# Nanobody variants against a class I SAM-dependent methyltransferase

The target is a class I SAM-dependent methyltransferase from Pseudomonadota.

Target sequence, possibly a single domain: GLTYRLPNAKFVHSGNFGGCGLEPPFPDNSFSMIYARSVIHHWAEPATGLQELCRVLDSGGRIIIHEPLADAEETALGVFNQSRSECGVTDMSTEEKFTLASLTALMHCCDLDGISWTVTRGEGLAALGCEIFIKKA

Starting nanobody, numbered sequentially along the chain: EVKLVESGGGLVQPGGSLRLSCAASGFTFGNSWMGWYRQTPGKQRDLVADIFPFGVLDYGDSVKGRFTISRDNTKNTVYLQMNSLKPEDTAVYYCARTVDDGGELGEYWGQGTQVTVSS

Computed backbone of the complex, before any changes:
Amino acid sequence: GLTYRLPNAKFVHSGNFGGCGLEPPFPDNSFSMIYARSVIHHWAEPATGLQELCRVLDSGGRIIIHEPLADAEETALGVFNQSRSECGVTDMSTEEKFTLASLTALMHCCDLDGISWTVTRGEGLAALGCEIFIKKA
Amino acid sequence: EVKLVESGGGLVQPGGSLRLSCAASGFTFGNSWMGWYRQTPGKQRDLVADIFPFGVLDYGDSVKGRFTISRDNTKNTVYLQMNSLKPEDTAVYYCARTVDDGGELGEYWGQGTQVTVSS
């Protein structure tokens, strides 16, 4: 099996949860699951990035993406920013981030044939972000 | 020091039911990404069910509608309710943790519990 890491993304090869990956780019259907955190808002081409993740995913595979939101729930954002301030770090920037609605629109626009997906805002302090769940048929 | 301990396996007739439990310790359990997998001799471990951090549930196609994953965070325990069991469900069932409550990726497995469905 192969493991490849995008910034803040982790891949698990078919048939197990772990593995070791190398360059070059991965072929179709290389991974049984993909976990990514805080990646989509950094991509110049988000739809292309999501399509690439789905391409490398095995039939029956799953992708879990956790993304912070521009419309993060106010209490959750406040607690998060307070924690950052206490560590000498500036507040979270929202300019490059998606709202829940715009991520949902992005998922609709990606034309992901053979893919089911959901987008769910977190609860409590996790309402800072959302979870995108993707399953490939 | 992550520890996962499965229990509840055994011998059951086709059409019967079993409930598996996975007691977890050594990590922040809360909204962790937990799952059940199964393995027959000579084959890879197959997904049975996952429970994801934000509550999404996912099931293997062959068990969908018959099995239910759940968790009790007060007991640090994940459950698998298995109904309408078939001989094809005979396997060693493993509890797994993929991501803890803090988002740390780390693959951990229990020792497994045998389920045998005798036709």

Every structure and every shift in binding described here comes from computation rather than measurement.

## The CDR2 loop

What does F54->I + V56->A, in the binder's CDR2, do to the starting design? The mutant is inferior by the score, so the start remains the template, the best design so far. Binder F54 lies against target H66, R121, G122, A126, C130 and E131, and binder V56 against target F133. Both changes remove nonpolar surface, and the mutant cannot be placed reliably on the target. Either change could be responsible.

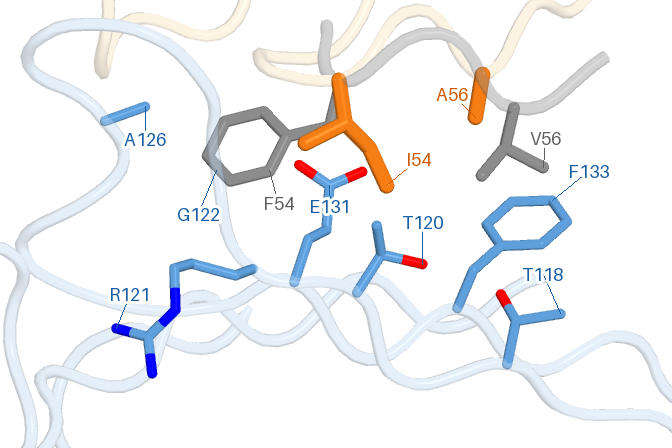
F54->I + V56->A near target A126, E131 and F133, with old side chains gray, new ones orange and target residues blue. Here and below, any dashes link polar atoms that lie close in one sampled model; the text goes by what most predictions agree on, which may be fewer bonds.

How does F54->R fare as a single change? It is computed to be unfavorable. A flat ring nestled among target H66, A126 and their neighbors gives way to a flexible, charged chain, and no dependable binding mode emerges. Although target E131 offers an opposite charge, the site seems to prefer the ring.

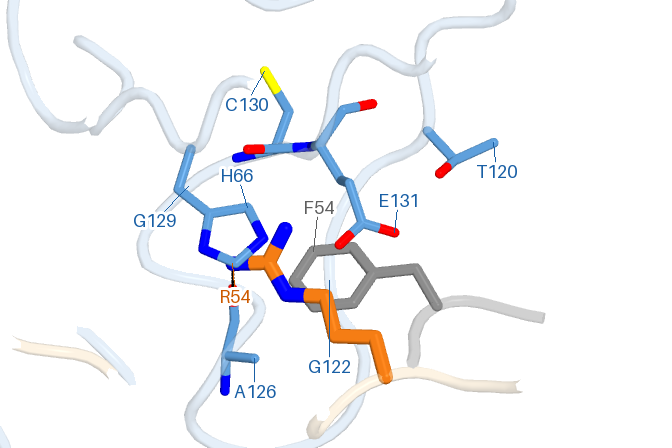
F54->R beside target H66, A126, C130 and E131.

What about P53->E, one position earlier in the loop? This mutant is far superior by the score and becomes the template. Proline only touches target H66, whereas glutamate also hydrogen-bonds to it, which may outweigh the like charge of nearby target E131.

The whole binder shifts, too. Its D100 reaches target F11 and its E107 bonds to the backbone of target R5, while its W33 leaves target I64. The benefit may therefore extend beyond one new bond.

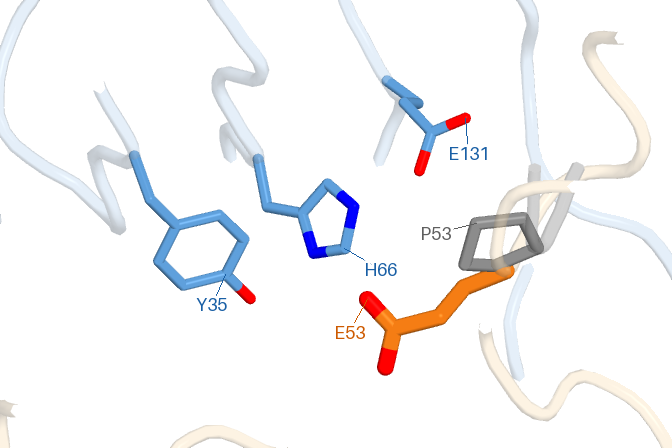
P53->E with target Y35, H66 and E131.

What follows from F54->N + D101->S, pairing CDR2 with CDR3? The combination is computed to be strongly unfavorable. In the template, binder F54 covers the patch around target H66 and A126, and binder D101 touches target L2 and hydrogen-bonds to target Y4. The mutant's placement is uncertain. Losing the ring is a plausible cause, though the two changes are not separated here.

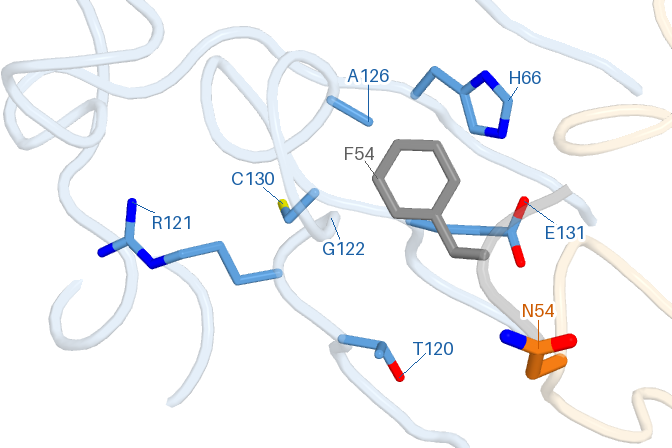
F54->N, laid onto the template's pose, among target H66, R121, A126 and E131.

How does the binder respond to D50->S, at the beginning of CDR2? By the score, the result is far inferior. Aspartate forms a salt bridge with R62 on a target strand, while neutral serine finds no lasting partner. Binder D58 also loses its packing against target K135, and binder D100 against target F11. The charge pair probably helps hold the wider interface in position.

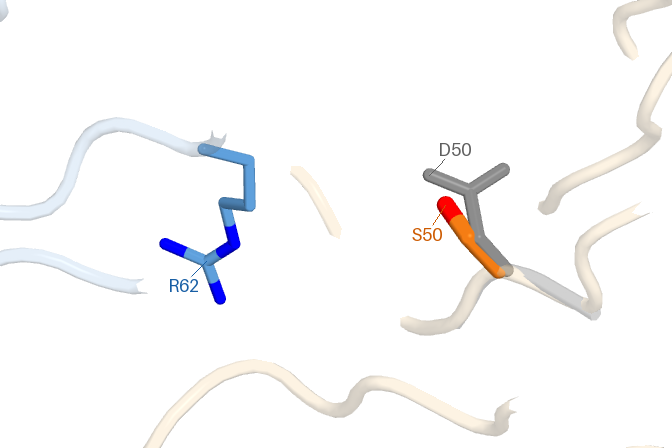
D50->S opposite target R62.

And what does serine do at binder position 53, as E53->S? The change is computed to be highly unfavorable. Glutamate touches and hydrogen-bonds to target H66, but the serine mutant gives no trustworthy complex. Serine can also make hydrogen bonds, so what it lacks is presumably reach, charge or both.

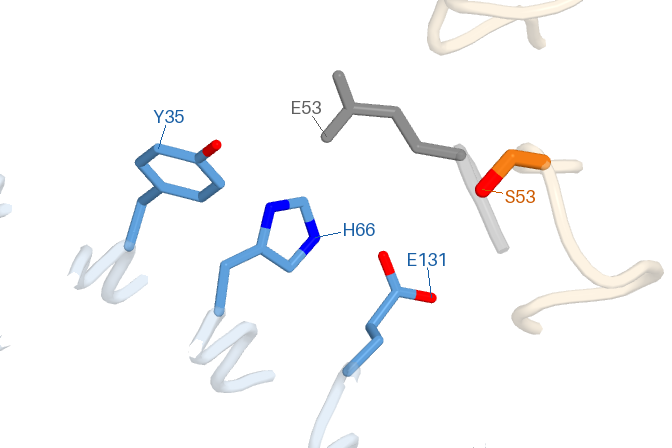
E53->S, overlaid on the template's pose, with target Y35, H66 and E131.

## CDR3 and the neighboring loops

Where does L105->F + Y108->T, both in CDR3, stand against the template? It is far inferior by the score. Binder L105 rests against target Y35, and binder Y108 against target G1 and L2, but their replacements cannot be located with confidence. Phenylalanine may crowd the first site, or threonine may leave the second uncovered.

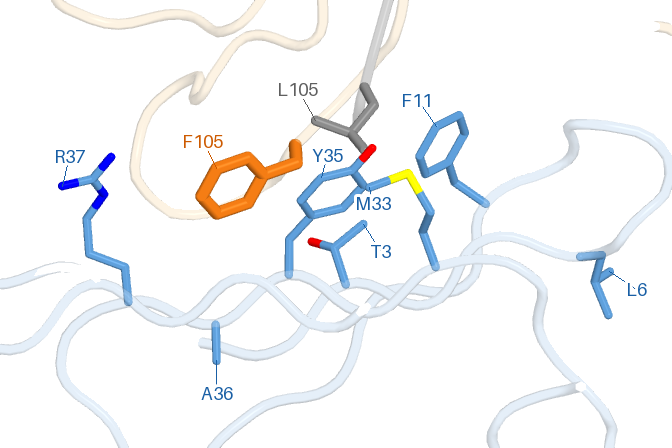
L105->F near target L6, F11, M33 and Y35.

What is the effect of V56->I, which adds one carbon in CDR2? The effect is computed to be strongly unfavorable. Valine sits against target F133, and with isoleucine the model settles on no clear arrangement. Both side chains are nonpolar and branched, which suggests that room is limited here.

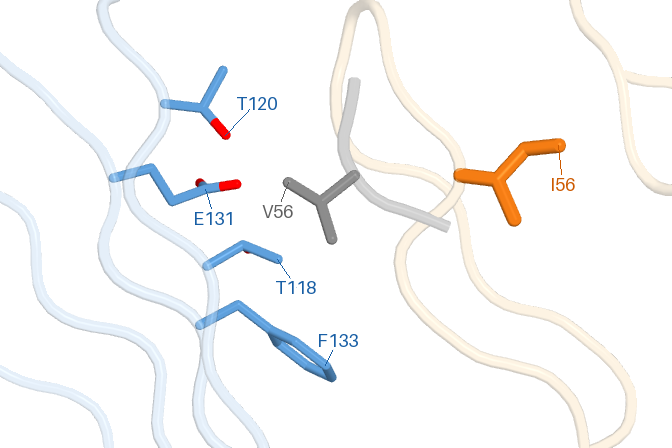
V56->I, placed in the template's pose, beside target T118, T120, E131 and F133.

How does E53->D + L105->T, spanning CDR2 and CDR3, compare? This pair is much inferior by the score. The template uses E53 to bond with target H66 and L105 to touch target Y35, while the mutant has no reliable fit. Aspartate keeps the charge with less reach, and threonine offers less nonpolar surface than leucine. Either loss could matter.

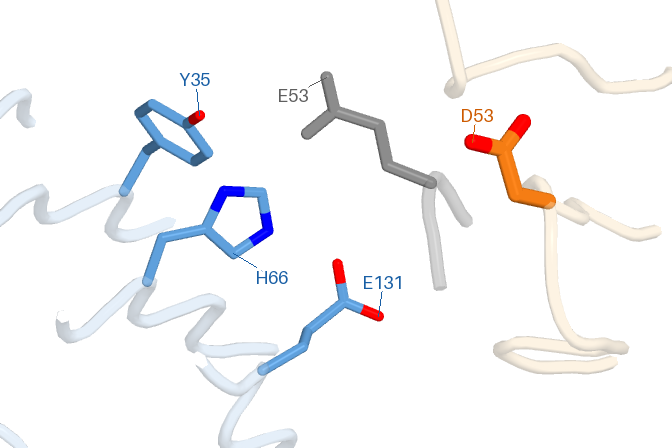
E53->D, superimposed on the template's pose, near target Y35, H66 and E131.

What happens when D101->F puts a ring into CDR3? The change is computed to be unfavorable. Aspartate contacts target L2 and Y4, whereas phenylalanine holds on to nothing consistently. Binder D100 also parts from target F11, and binder E107 from the backbone of target R5. A bulky, unpartnered ring may disturb the surrounding loop.

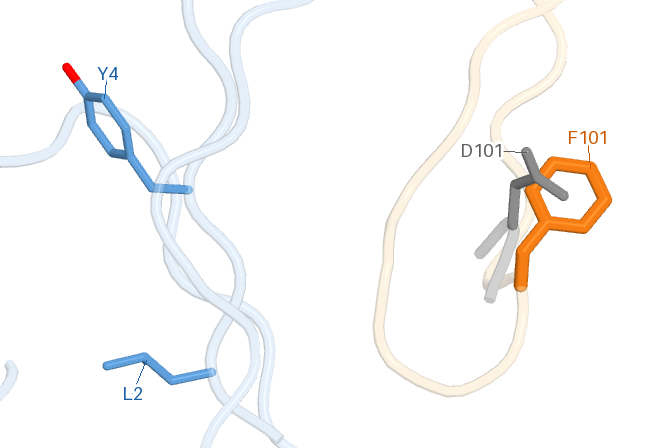
D101->F with target L2 and Y4.

What does E104->M do further along that loop? The mutant is about level by the score, and the template stays. Glutamate leans on target Y4, methionine makes no persistent contact, and the bond from binder E107 to target R5 disappears. Neither interaction appears to contribute much.

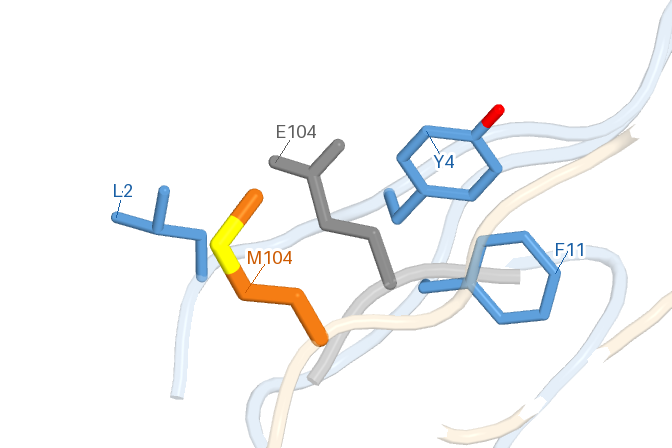
E104->M near target L2, Y4 and F11.

How does an aromatic exchange in CDR1, W33->Y, turn out? It is computed to be very unfavorable. Tryptophan spans M33 and Y35 on a target strand, and the tyrosine mutant's position is unresolved. A single ring with a polar tip probably cannot cover that surface as the broad double ring does.

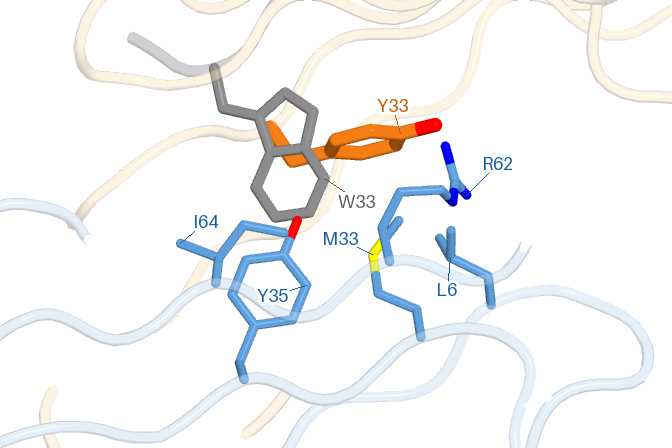
W33->Y facing target M33, Y35, R62 and I64.

What comes of the adjacent CDR3 changes D100->E + D101->S? The mutant is superior by the score, and both changes enter the template. Like the aspartate before it, binder E100 touches target Y35 and forms a salt bridge with target R37, though it lacks the contact with target F11. Binder S101 gives up target L2 and Y4, and binder E107 loses its bond to target R5.

These contacts do not explain the gain, and neither change can be credited alone. Serine is evidently acceptable at 101 in this setting, which points further toward F54->N as the problem in the earlier pair.

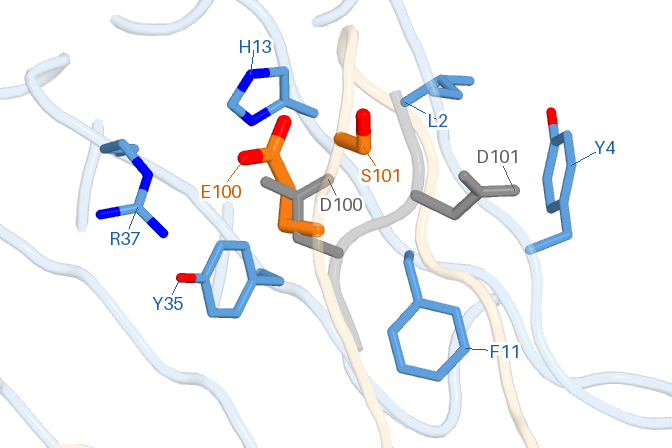
D100->E + D101->S with target L2, Y4, F11, Y35 and R37.

## CDR2 along the target's strands

How does the updated template take E53->K + F54->V? Together the changes are computed to be strongly unfavorable. In this template, binder E53 hydrogen-bonds to target Y35 and touches target H66, while binder F54 adds a backbone hydrogen bond with target E131 to its usual packing. No convincing complex is predicted for the mutant. Reversing the charge and removing the ring could each contribute.

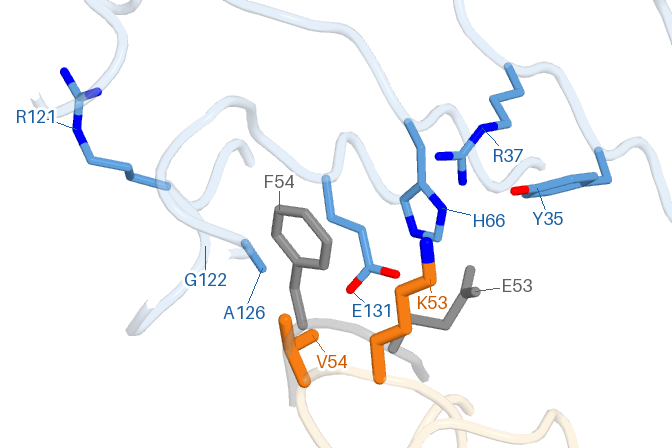
E53->K + F54->V among target Y35, R37, H66, A126 and E131.

What about Y59->R, at the far end of CDR2? By the score, this mutant is far inferior. Binder Y59 makes a backbone hydrogen bond to target K135, and the arginine mutant cannot be positioned with any certainty. Arginine could offer the same backbone, so that contact alone does not explain the result. Repulsion from the target's lysine is one possibility.

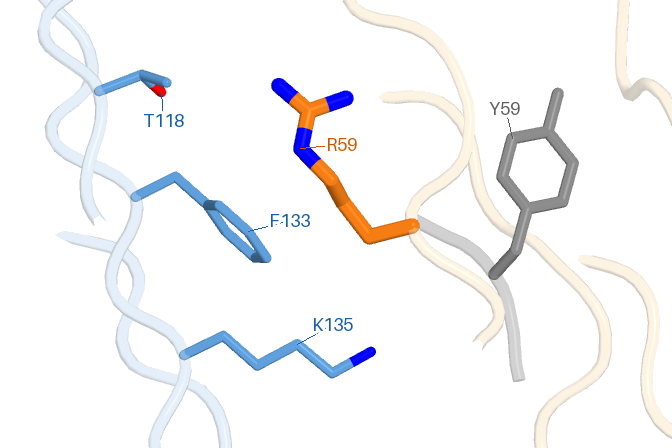
Y59->R, laid onto the template's pose, near target T118, F133 and K135.

What happens when V56->T swaps a methyl group for a hydroxyl? The change is computed to be favorable and joins the template. Threonine keeps valine's contact with target F133 and adds hydrogen bonds to target E131 through both side chain and backbone. Binder E53 also gains packing against target Y35 and a backbone bond to target E131. Unlike isoleucine, threonine stays close to valine's size, so it probably fits the same space while supplying a polar partner.

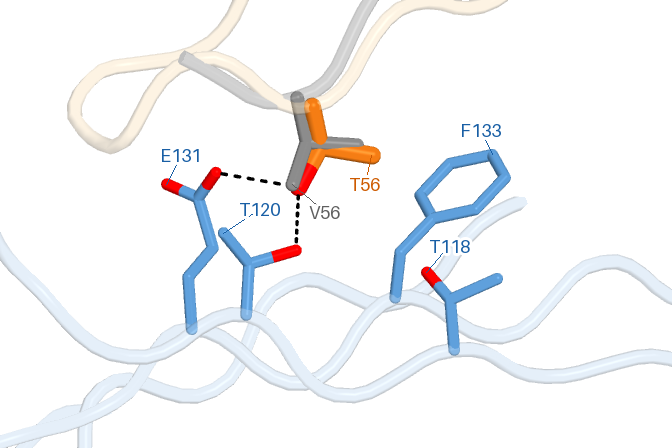
V56->T beside target T118, T120, E131 and F133.

## The interface as a whole

The best design of the series carries P53->E + V56->T + D100->E + D101->S. It is far superior to the start by the score, and its interface is predicted with confidence.

Its sequence is: EVKLVESGGGLVQPGGSLRLSCAASGFTFGNSWMGWYRQTPGKQRDLVADIFEFGTLDYGDSVKGRFTISRDNTKNTVYLQMNSLKPEDTAVYYCARTVESGGELGEYWGQGTQVTVSS

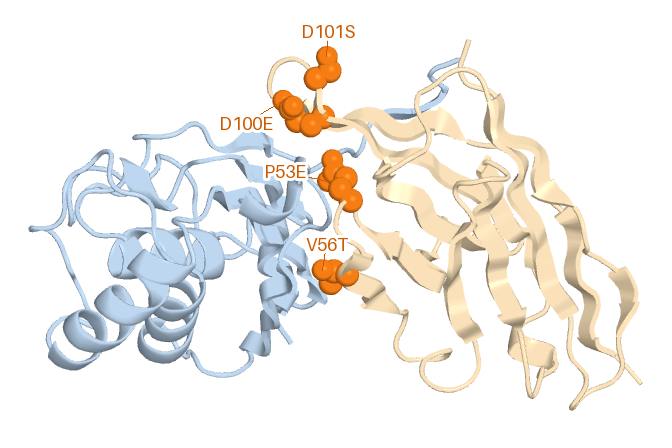
The final complex, with the target pale blue, the binder pale orange and the side chains that differ from the start as orange spheres.

The predictions favor a binder whose CDR2 combines acidic side chains with close aromatic packing. Binder D50 and D58 pair with target R62, and D58 also with target K135. Glutamate is preferred at binder position 53, where it ends up reaching target Y35, R37 and H66. Position 54 does best with phenylalanine, and position 56 with a compact threonine that meets both target E131 and F133.

Outside CDR2, the predictions favor keeping binder W33 over target M33 and Y35. Binder E100, paired with target R37, does well alongside a small S101, and binder L105 and Y108 seem worth retaining, although all four are judged only through paired changes. Binder position 104 tolerates methionine.

For predicted binding, the changes to avoid are removing the acid at binder position 50 or 53, replacing the aromatic residues at 33, 54 or 59, and adding bulk at 56 or 101.